# Fitting a minibinder to a GIY-YIG domain

How can a small protein cover an oily patch while satisfying the polar groups beside it? That is the problem at this site on a GIY-YIG catalytic domain-containing protein from Herpetosiphon, where leucine, isoleucine, methionine and proline lie near an exposed strand edge and several polar or acidic side chains. All structures and binding effects here are computed, and none has been tested by experiment.

The target sequence is: MEDQLIPLLRPMTIVPVANLIDQRNAVPAESGIYGWWFKTLPPQVPSAGCLQVDDWTLLHIGISPSGHNPKTTRHLRHRLNDHLSGGANRSTLRMSLGCLLSEQLNLCLAPHGASKYLTFGAGEQRLSHWLTQHTGISWMLHSQPWELKPIILKQYSLPLNINNNDHPFVATLKRLREQAKLQARLE

The 89-residue starting binder is: MSEEERRLERELREYERKHNIEVPYAKAKLGDGKTYYFLGILQNGKKFIFITAKDPEDLFRLMKSQLKGISEKALDRLQEILMKLFEAQ

This is the structural model for those sequences.
């Protein structure tokens, strides 16, 4: 009964990222919470205790907008587009995944442009392809999603959520990210 | 389960069949001590979305924004059925 009371965590439909590439408007332009599901675990990522539906494993959740700000116009579609077609500089998820997949996908974090934002450069396209082959998304609408995120983080095993999360993998993930950022600055 | 709740459940099932939708619903108290209303919407066996809110009016506003191809009068009827079912829980 309680598993059905937080539907994001047991969605009836997980949408493969491959199906969203040409149909970004399938993601509502509304406030809410999303889940990022994986058919293939990134290297090192533990799955013990993670929510599974069929062969999908929930590794990450997020919200848009991120907090109570009456001036914001951010919503789920904006946030998911950042993850799907942005660079590591616009997406914590892409930065984390790129660090984890760096050997498999031959990714190198480096500064780009006049602002020297860190991205994987041409490697961002290989990361985007990996996302289409191995991941899916679910979402739940809520006008005040920042109220739900802490509840979900406390209750579920989410190894790819870096901020405000007690998961034991967070320390490893932070270290991998910092190593990549230090290496990028040496260039 | 009361006789009125059984009648409302039958009305919901008839509504679902007529409009080719499935509308699972629930009410629960979460870890912050507050009551949340949950609504799933599966339209035409293909499009699925979940909605939650602490305020039923906000829940139904979001419901109406996501259900295409159903008249406003029919959506008002769905809201009436669901509100009564939430109250019966």
């Amino acid at each position: 009964m309680e598993d059905q009371l937080i539907p994001l965590l047991r969605p009836m439909t997980i949408v493969p990222v491959a199906n969203l590439i040409d149909q970004r408007n399938a993601v509502p332009a509304e406030s809410g919470i999303y889940g990022w599901w994986f058919k293939t675990l990134p290297p090192q990522v533990p799955s013990a205790g993670c929510l599974q539906v069929d062969d999908w494993t929930l590794l990450h959740i997020g919200i848009s907008p991120s907090g109570h700000n009456p001036k914001t116009t951010r919503h789920l579609r904006h946030r998911l587009n950042d993850h799907l077609s942005g660079g590591a500089n616009r997406s914590t998820l892409r930065m984390s995944l790129g660090c984890l997949l760096s050997e498999q996908l031959n990714l190198c974090l480096a500064p780009h442009g006049a602002s020297k934002y860190l991205t994987f450069g041409a490697g961002e396209q290989r990361l985007s392809h990996w996302l289409t082959q191995h991941t899916g998304i679910s979402w739940m609408l809520h006008s005040q999603p920042w109220e739900l995120k802490p509840i979900i983080l406390k209750q579920y095993s989410l190894p790819l959520n870096i901020n405000n999360n007690d998961h034991p993998f967070v320390a490893t993930l932070k270290r991998l990210r910092e190593q990549a950022k230090l290496q990028a600055r040496l260039e | 389960m009361s006789e009125e709740e059984r009648r409302l459940e039958r009305e919901l099932r008839e509504y679902e069949r007529k409009h080719n939708i499935e509308v699972p619903y629930a009410k629960a108290k979460l870890g912050d001590g507050k009551t949340y209303y949950f609504l799933g919407i599966l339209q035409n066996g293909k499009k699925f979305i979940f909605i939650t809110a602490k305020d039923p009016e906000d829940l139904f506003r979001l419901m109406k924004s996501q259900l295409k191809g159903i008249s406003e009068k029919a959506l008002d009827r769905l809201q009436e059925i669901l509100m009564k079912l939430f109250e019966a829980q």

Each step mutates the parent, meaning the best binder so far.

## Helix 2 and the end of strand 1

Binder Asp58, in helix 2, hydrogen-bonds to target Ser143. Is D58Q affinity-enhancing, affinity-reducing or neutral?

It is predicted to be strongly affinity-reducing, and Asp58 stays. The variant has no reliable placement on the target. Glutamine can also hydrogen-bond, but the shorter, charged aspartate may suit the serine hydroxyl better.

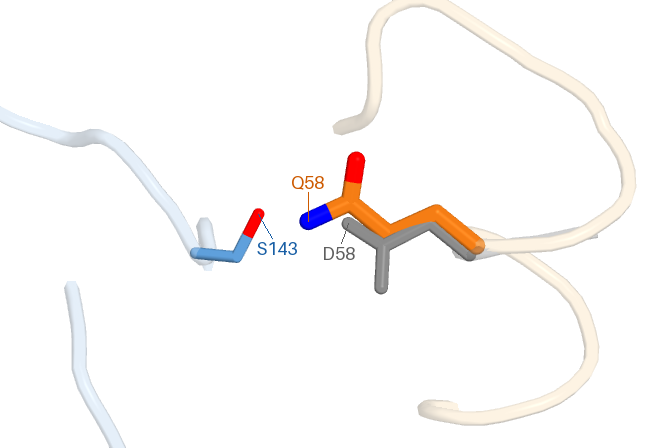
D58Q laid onto the parent's pose near target Ser143, with the old side chain gray, the new one orange and target residues blue. Dashes in these pictures mark polar contacts in a single prediction; some don't hold up in repeat predictions, and the text doesn't count them.

Binder Leu30, in strand 1, rests against target Ile6 and Ile151. After L30K, how well does the binder bind?

Much less well, by prediction, so leucine remains. No convincing complex emerges. Lysine would bring a charge between hydrocarbon side chains that offer nothing in return for its lost water, a likely source of the penalty.

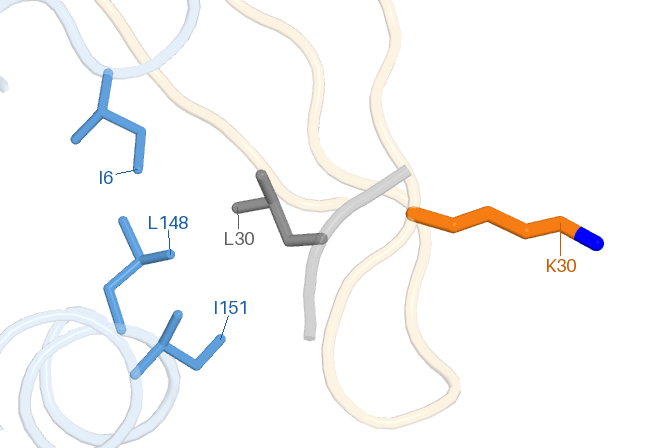
L30K laid onto the parent's pose beside target Ile6, Leu148 and Ile151.

Binder Gly31, in the following loop, grazes target Ile151. Is G31Q a weaker or stronger partner?

A far weaker one in the model, and it is set aside. Its position on the target is uncertain. The loop may depend on glycine's small size or unusual backbone freedom.

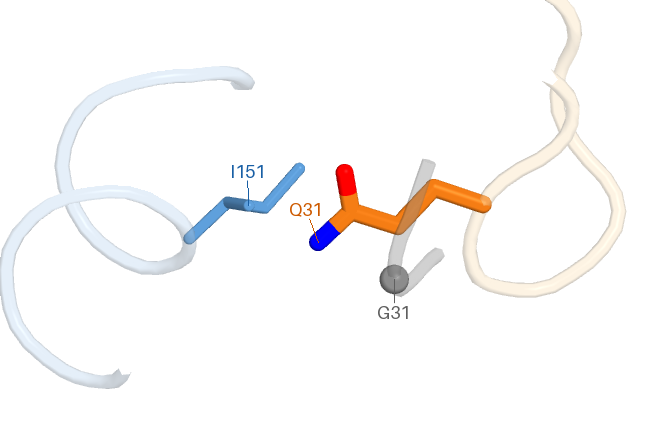
G31Q laid onto the parent's pose near target Ile151.

Is G31A, at the same spot beside target Ile151, tolerated without loss of affinity?

No, much of the predicted affinity is lost, and glycine stays. Again the binder finds no dependable placement. Since even a methyl group is costly, the likely issue is having any side chain here, through either crowding or backbone strain.

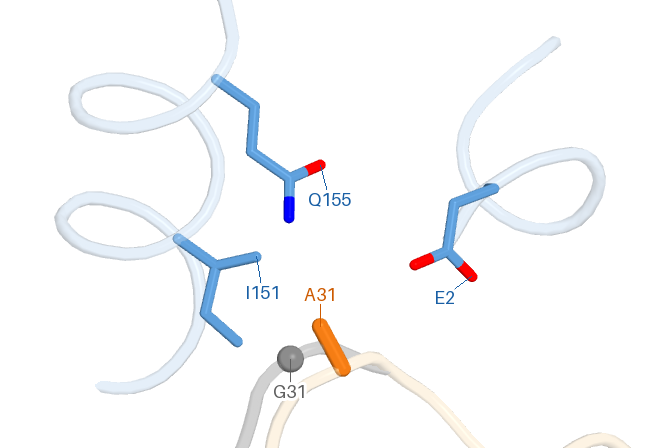
G31A with target Glu2, Ile151 and Gln155.

## The strands and the neighbouring helix

Binder Thr52, in strand 3, contacts target Met140 and His142 and shares a backbone hydrogen bond with target Leu141. Is T52S predicted to strengthen or weaken binding?

It is predicted to strengthen it, and the variant becomes the parent. Ser52 retains the Met140 contact and the Leu141 bond, and now hydrogen-bonds to target His142 through both backbone and side chain. Removing threonine's methyl group may let the hydroxyl and histidine align better. Elsewhere, binder Tyr36 meets target His142, binder Lys54 hydrogen-bonds to target Gln144, and binder Gln66 reaches target Pro28.

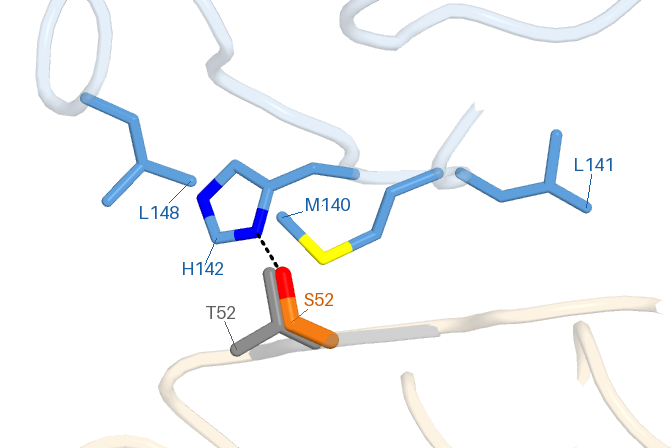
T52S with target Met140, Leu141, His142 and Leu148.

Binder Pro24, in strand 1, touches target Met12 in the starting design but has no consistent partner in this parent. Does P24W enhance affinity, reduce it or leave it alone?

It enhances predicted affinity and is carried forward with T52S. Trp24 lies against target Pro7, while binder Gln66 loses target Pro28. The broad indole ring probably helps by reaching nonpolar surface beyond the old proline's range.

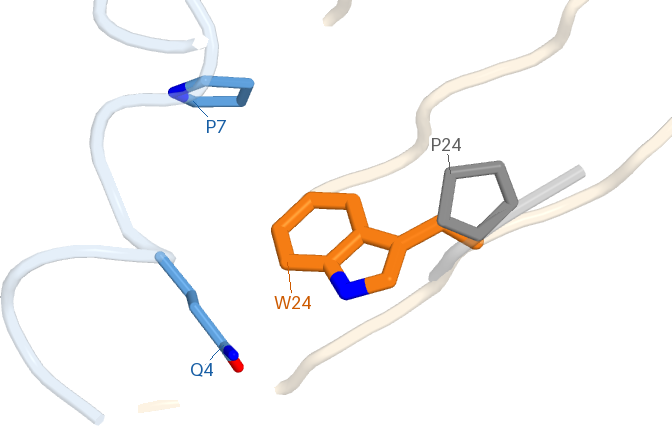
P24W with target Gln4 and Pro7.

Binder Ser65, in helix 2, brushes target Glu30. How well does the binder bind after S65D?

About as well as before, by prediction, and the parent is unchanged. Asp65 puts a negative charge near that of target Glu30. Water at the interface rim may screen the repulsion.

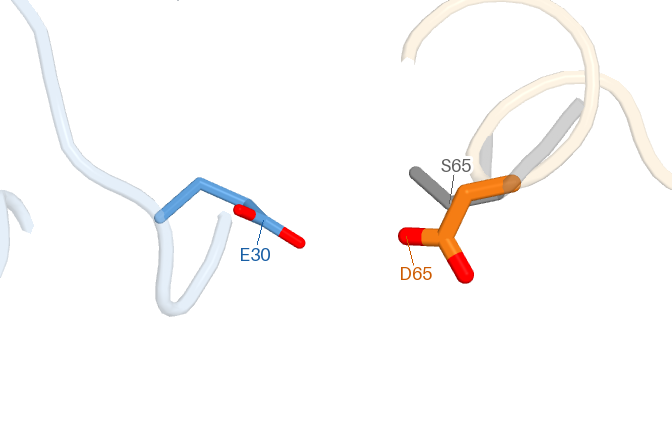
S65D with target Glu30.

Binder Ala53, in strand 3, makes only glancing contact with target His142. Does A53M make a weaker or stronger partner?

A much weaker one, the model suggests, so alanine stays. There is no trustworthy complex to inspect, but methionine may be too long for the space beside the paired strands, or may disturb the binder's own fold.

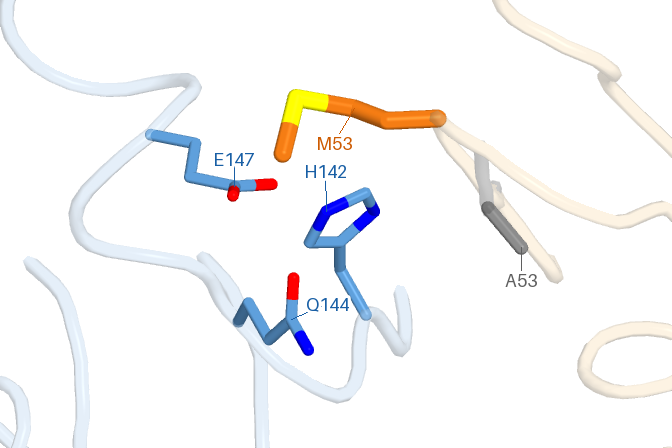
A53M laid onto the parent's pose near target His142, Gln144 and Glu147.

Binder Arg61, in helix 2, hydrogen-bonds to target Ser143. Is R61Q tolerated without loss of affinity?

No, computed affinity falls sharply, and arginine is retained. Gln61 makes no lasting target contact, and binder Asp58 also loses its bond to target Ser143. A new hydrogen bond from binder Gln66 to target Glu30 does not compensate. Arginine may both engage the serine and hold the nearby aspartate in place.

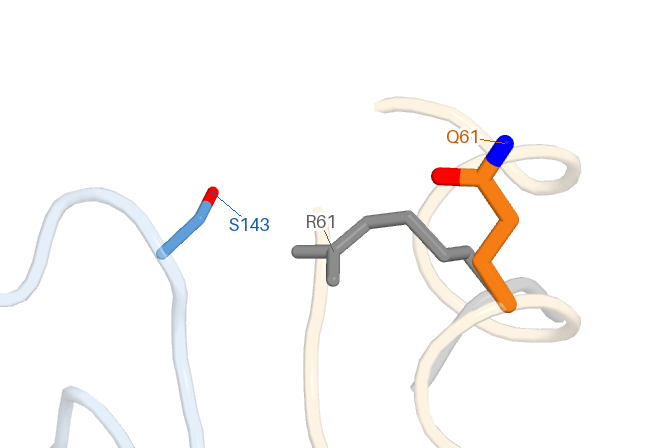
R61Q with target Ser143.

## Strands 2 and 3

Binder Ile51, in strand 3, sits against target Leu141. Is I51V expected to strengthen or weaken binding?

Neither; predicted binding stays about the same, and the parent keeps isoleucine. Val51 still contacts target Leu141, and binder Gln66 regains target Pro28. Both side chains are branched, nonpolar and suited to a strand, so the extra carbon seems dispensable.

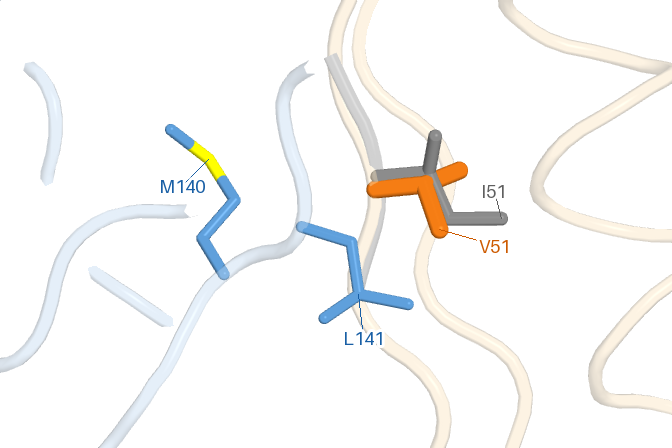
I51V with target Met140 and Leu141.

Binder Ser52 touches target Met140 and hydrogen-bonds to target Leu141 and His142. Is S52D affinity-enhancing, affinity-reducing or neutral?

Strongly affinity-reducing in the prediction, so serine remains. The binder docks differently, with Asp52 touching and hydrogen-bonding to target Thr172 and forming a salt bridge with target Arg175. The original site probably accommodates a small neutral hydroxyl far more easily than a carboxylate. Attractive contacts in a different pose need not mean a better design.

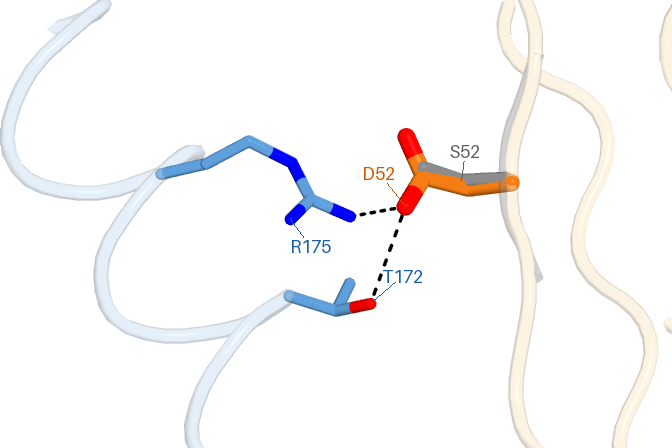
S52D with target Thr172 and Arg175, the parent laid onto the new pose.

Binder Phe38, in strand 2, nestles against target Leu5 and Met140. After F38T, how well does the binder bind?

Far less well, according to the model, and phenylalanine stays. Thr38 has no stable partner and the binder shifts. Binder Trp24 leaves target Pro7, binder Leu30 leaves target Ile151, and binder Ser52 loses its backbone bond to target His142. The ring appears to seat the sheet in a way that small, polar threonine cannot.

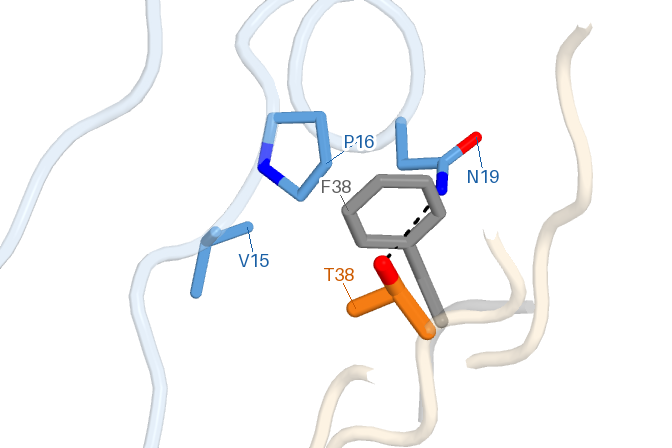
F38T with target Val15, Pro16 and Asn19, the parent laid onto the new pose.

Binder Phe48, in strand 3, only skims target Met12 in this parent. Is F48A a weaker or stronger partner?

Apparently neither, as modelled, and the parent stands. Ala48 lightly touches target Met12 and Thr13, while binder Phe38 loses target Leu5. The ring at position 48 seems to add little in this setting.

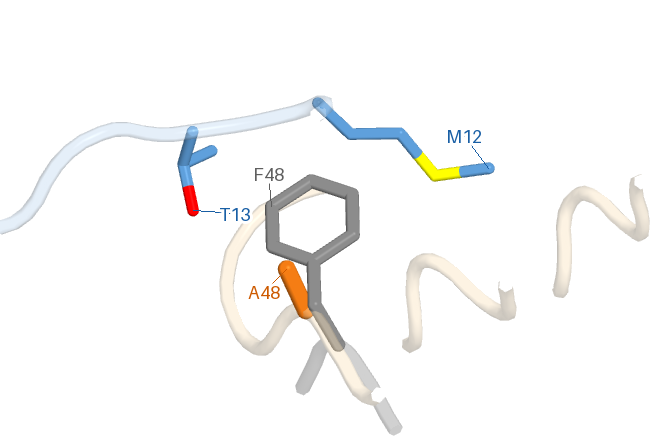
F48A with target Met12 and Thr13.

Is F48G, replacing that same ring beside target Met12, tolerated without loss of affinity?

No, the predicted loss is large, and Phe48 stays. Gly48 just reaches target Thr13, and binder Arg61 loses its bond to target Ser143. Binder Lys34 gains a salt bridge to target Glu147 and binder Phe38 meets target Ile6, without making up the difference. Because alanine is tolerated, glycine probably costs the strand its rigidity or its last bit of side-chain packing.

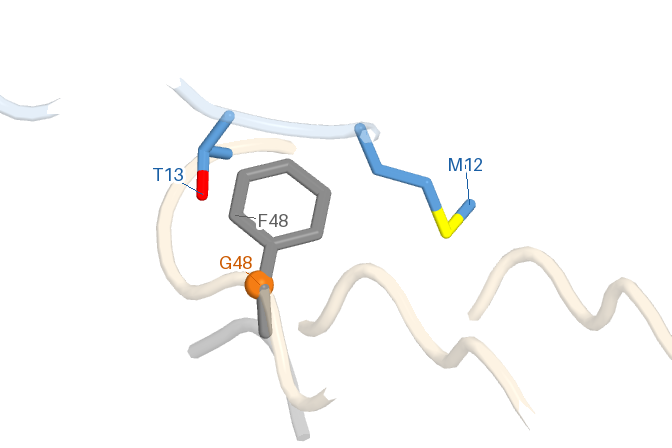
F48G with target Met12 and Thr13.

Binder Phe50, in strand 3, contacts target Pro7 and Met140 and pairs its backbone with target Leu141. Is F50A predicted to strengthen or weaken binding?

It is predicted to strengthen it, and the mutation is kept. Ala50 preserves those interactions. Binder Phe48 now meets target Pro7, binder Leu62 meets target Leu141 and binder Gln66 meets target Pro28, although binder Phe38 loses target Met140. The smaller side chain may let its neighbours settle closer to the target.

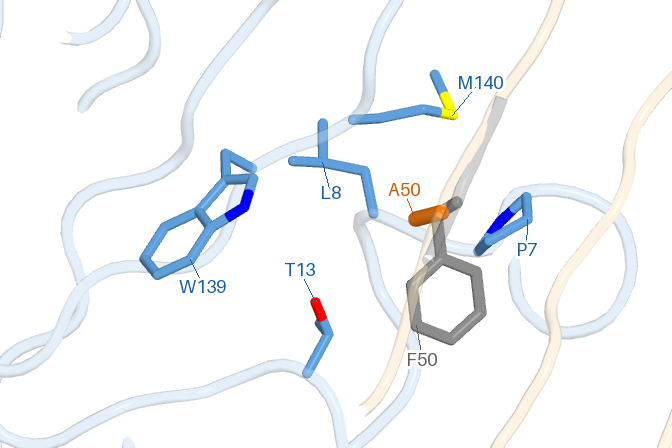
F50A with target Pro7, Leu8, Thr13, Trp139 and Met140.

## The whole interface

The best design is P24W/F50A/T52S, which has a confidently modelled interface and is predicted to bind far better than the start.

Its sequence is: MSEEERRLERELREYERKHNIEVWYAKAKLGDGKTYYFLGILQNGKKFIAISAKDPEDLFRLMKSQLKGISEKALDRLQEILMKLFEAQ

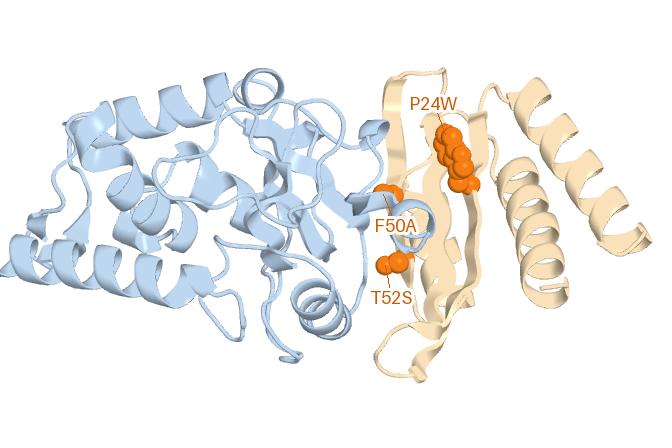
The final complex, with the target pale blue, the binder pale orange and the side chains of P24W/F50A/T52S as orange spheres.

What does this target want from a binder?

The predictions favor a strand paired with the backbone of target Leu141 and carrying small side chains: alanine at binder positions 50 and 53, and serine at 52 to bond with target His142. Isoleucine or valine serves at 51, and position 48 accepts phenylalanine or alanine, at least while Phe50 is present.

Around that strand, they favor nonpolar cover, with binder Leu30 on target Ile151 and binder Phe38 on target Leu5, Ile6 and Pro7. Tryptophan is preferred to proline at binder position 24, although its contact with target Pro7 does not persist in the final model. On the polar side, they favor binder Asp58 and Arg61 together at target Ser143.

In the binder, the predictions argue against lysine at 30, aspartate at 52, a side chain on Gly31, glycine at 48, bulk at 53, a small polar residue at 38, and glutamine at either 58 or 61.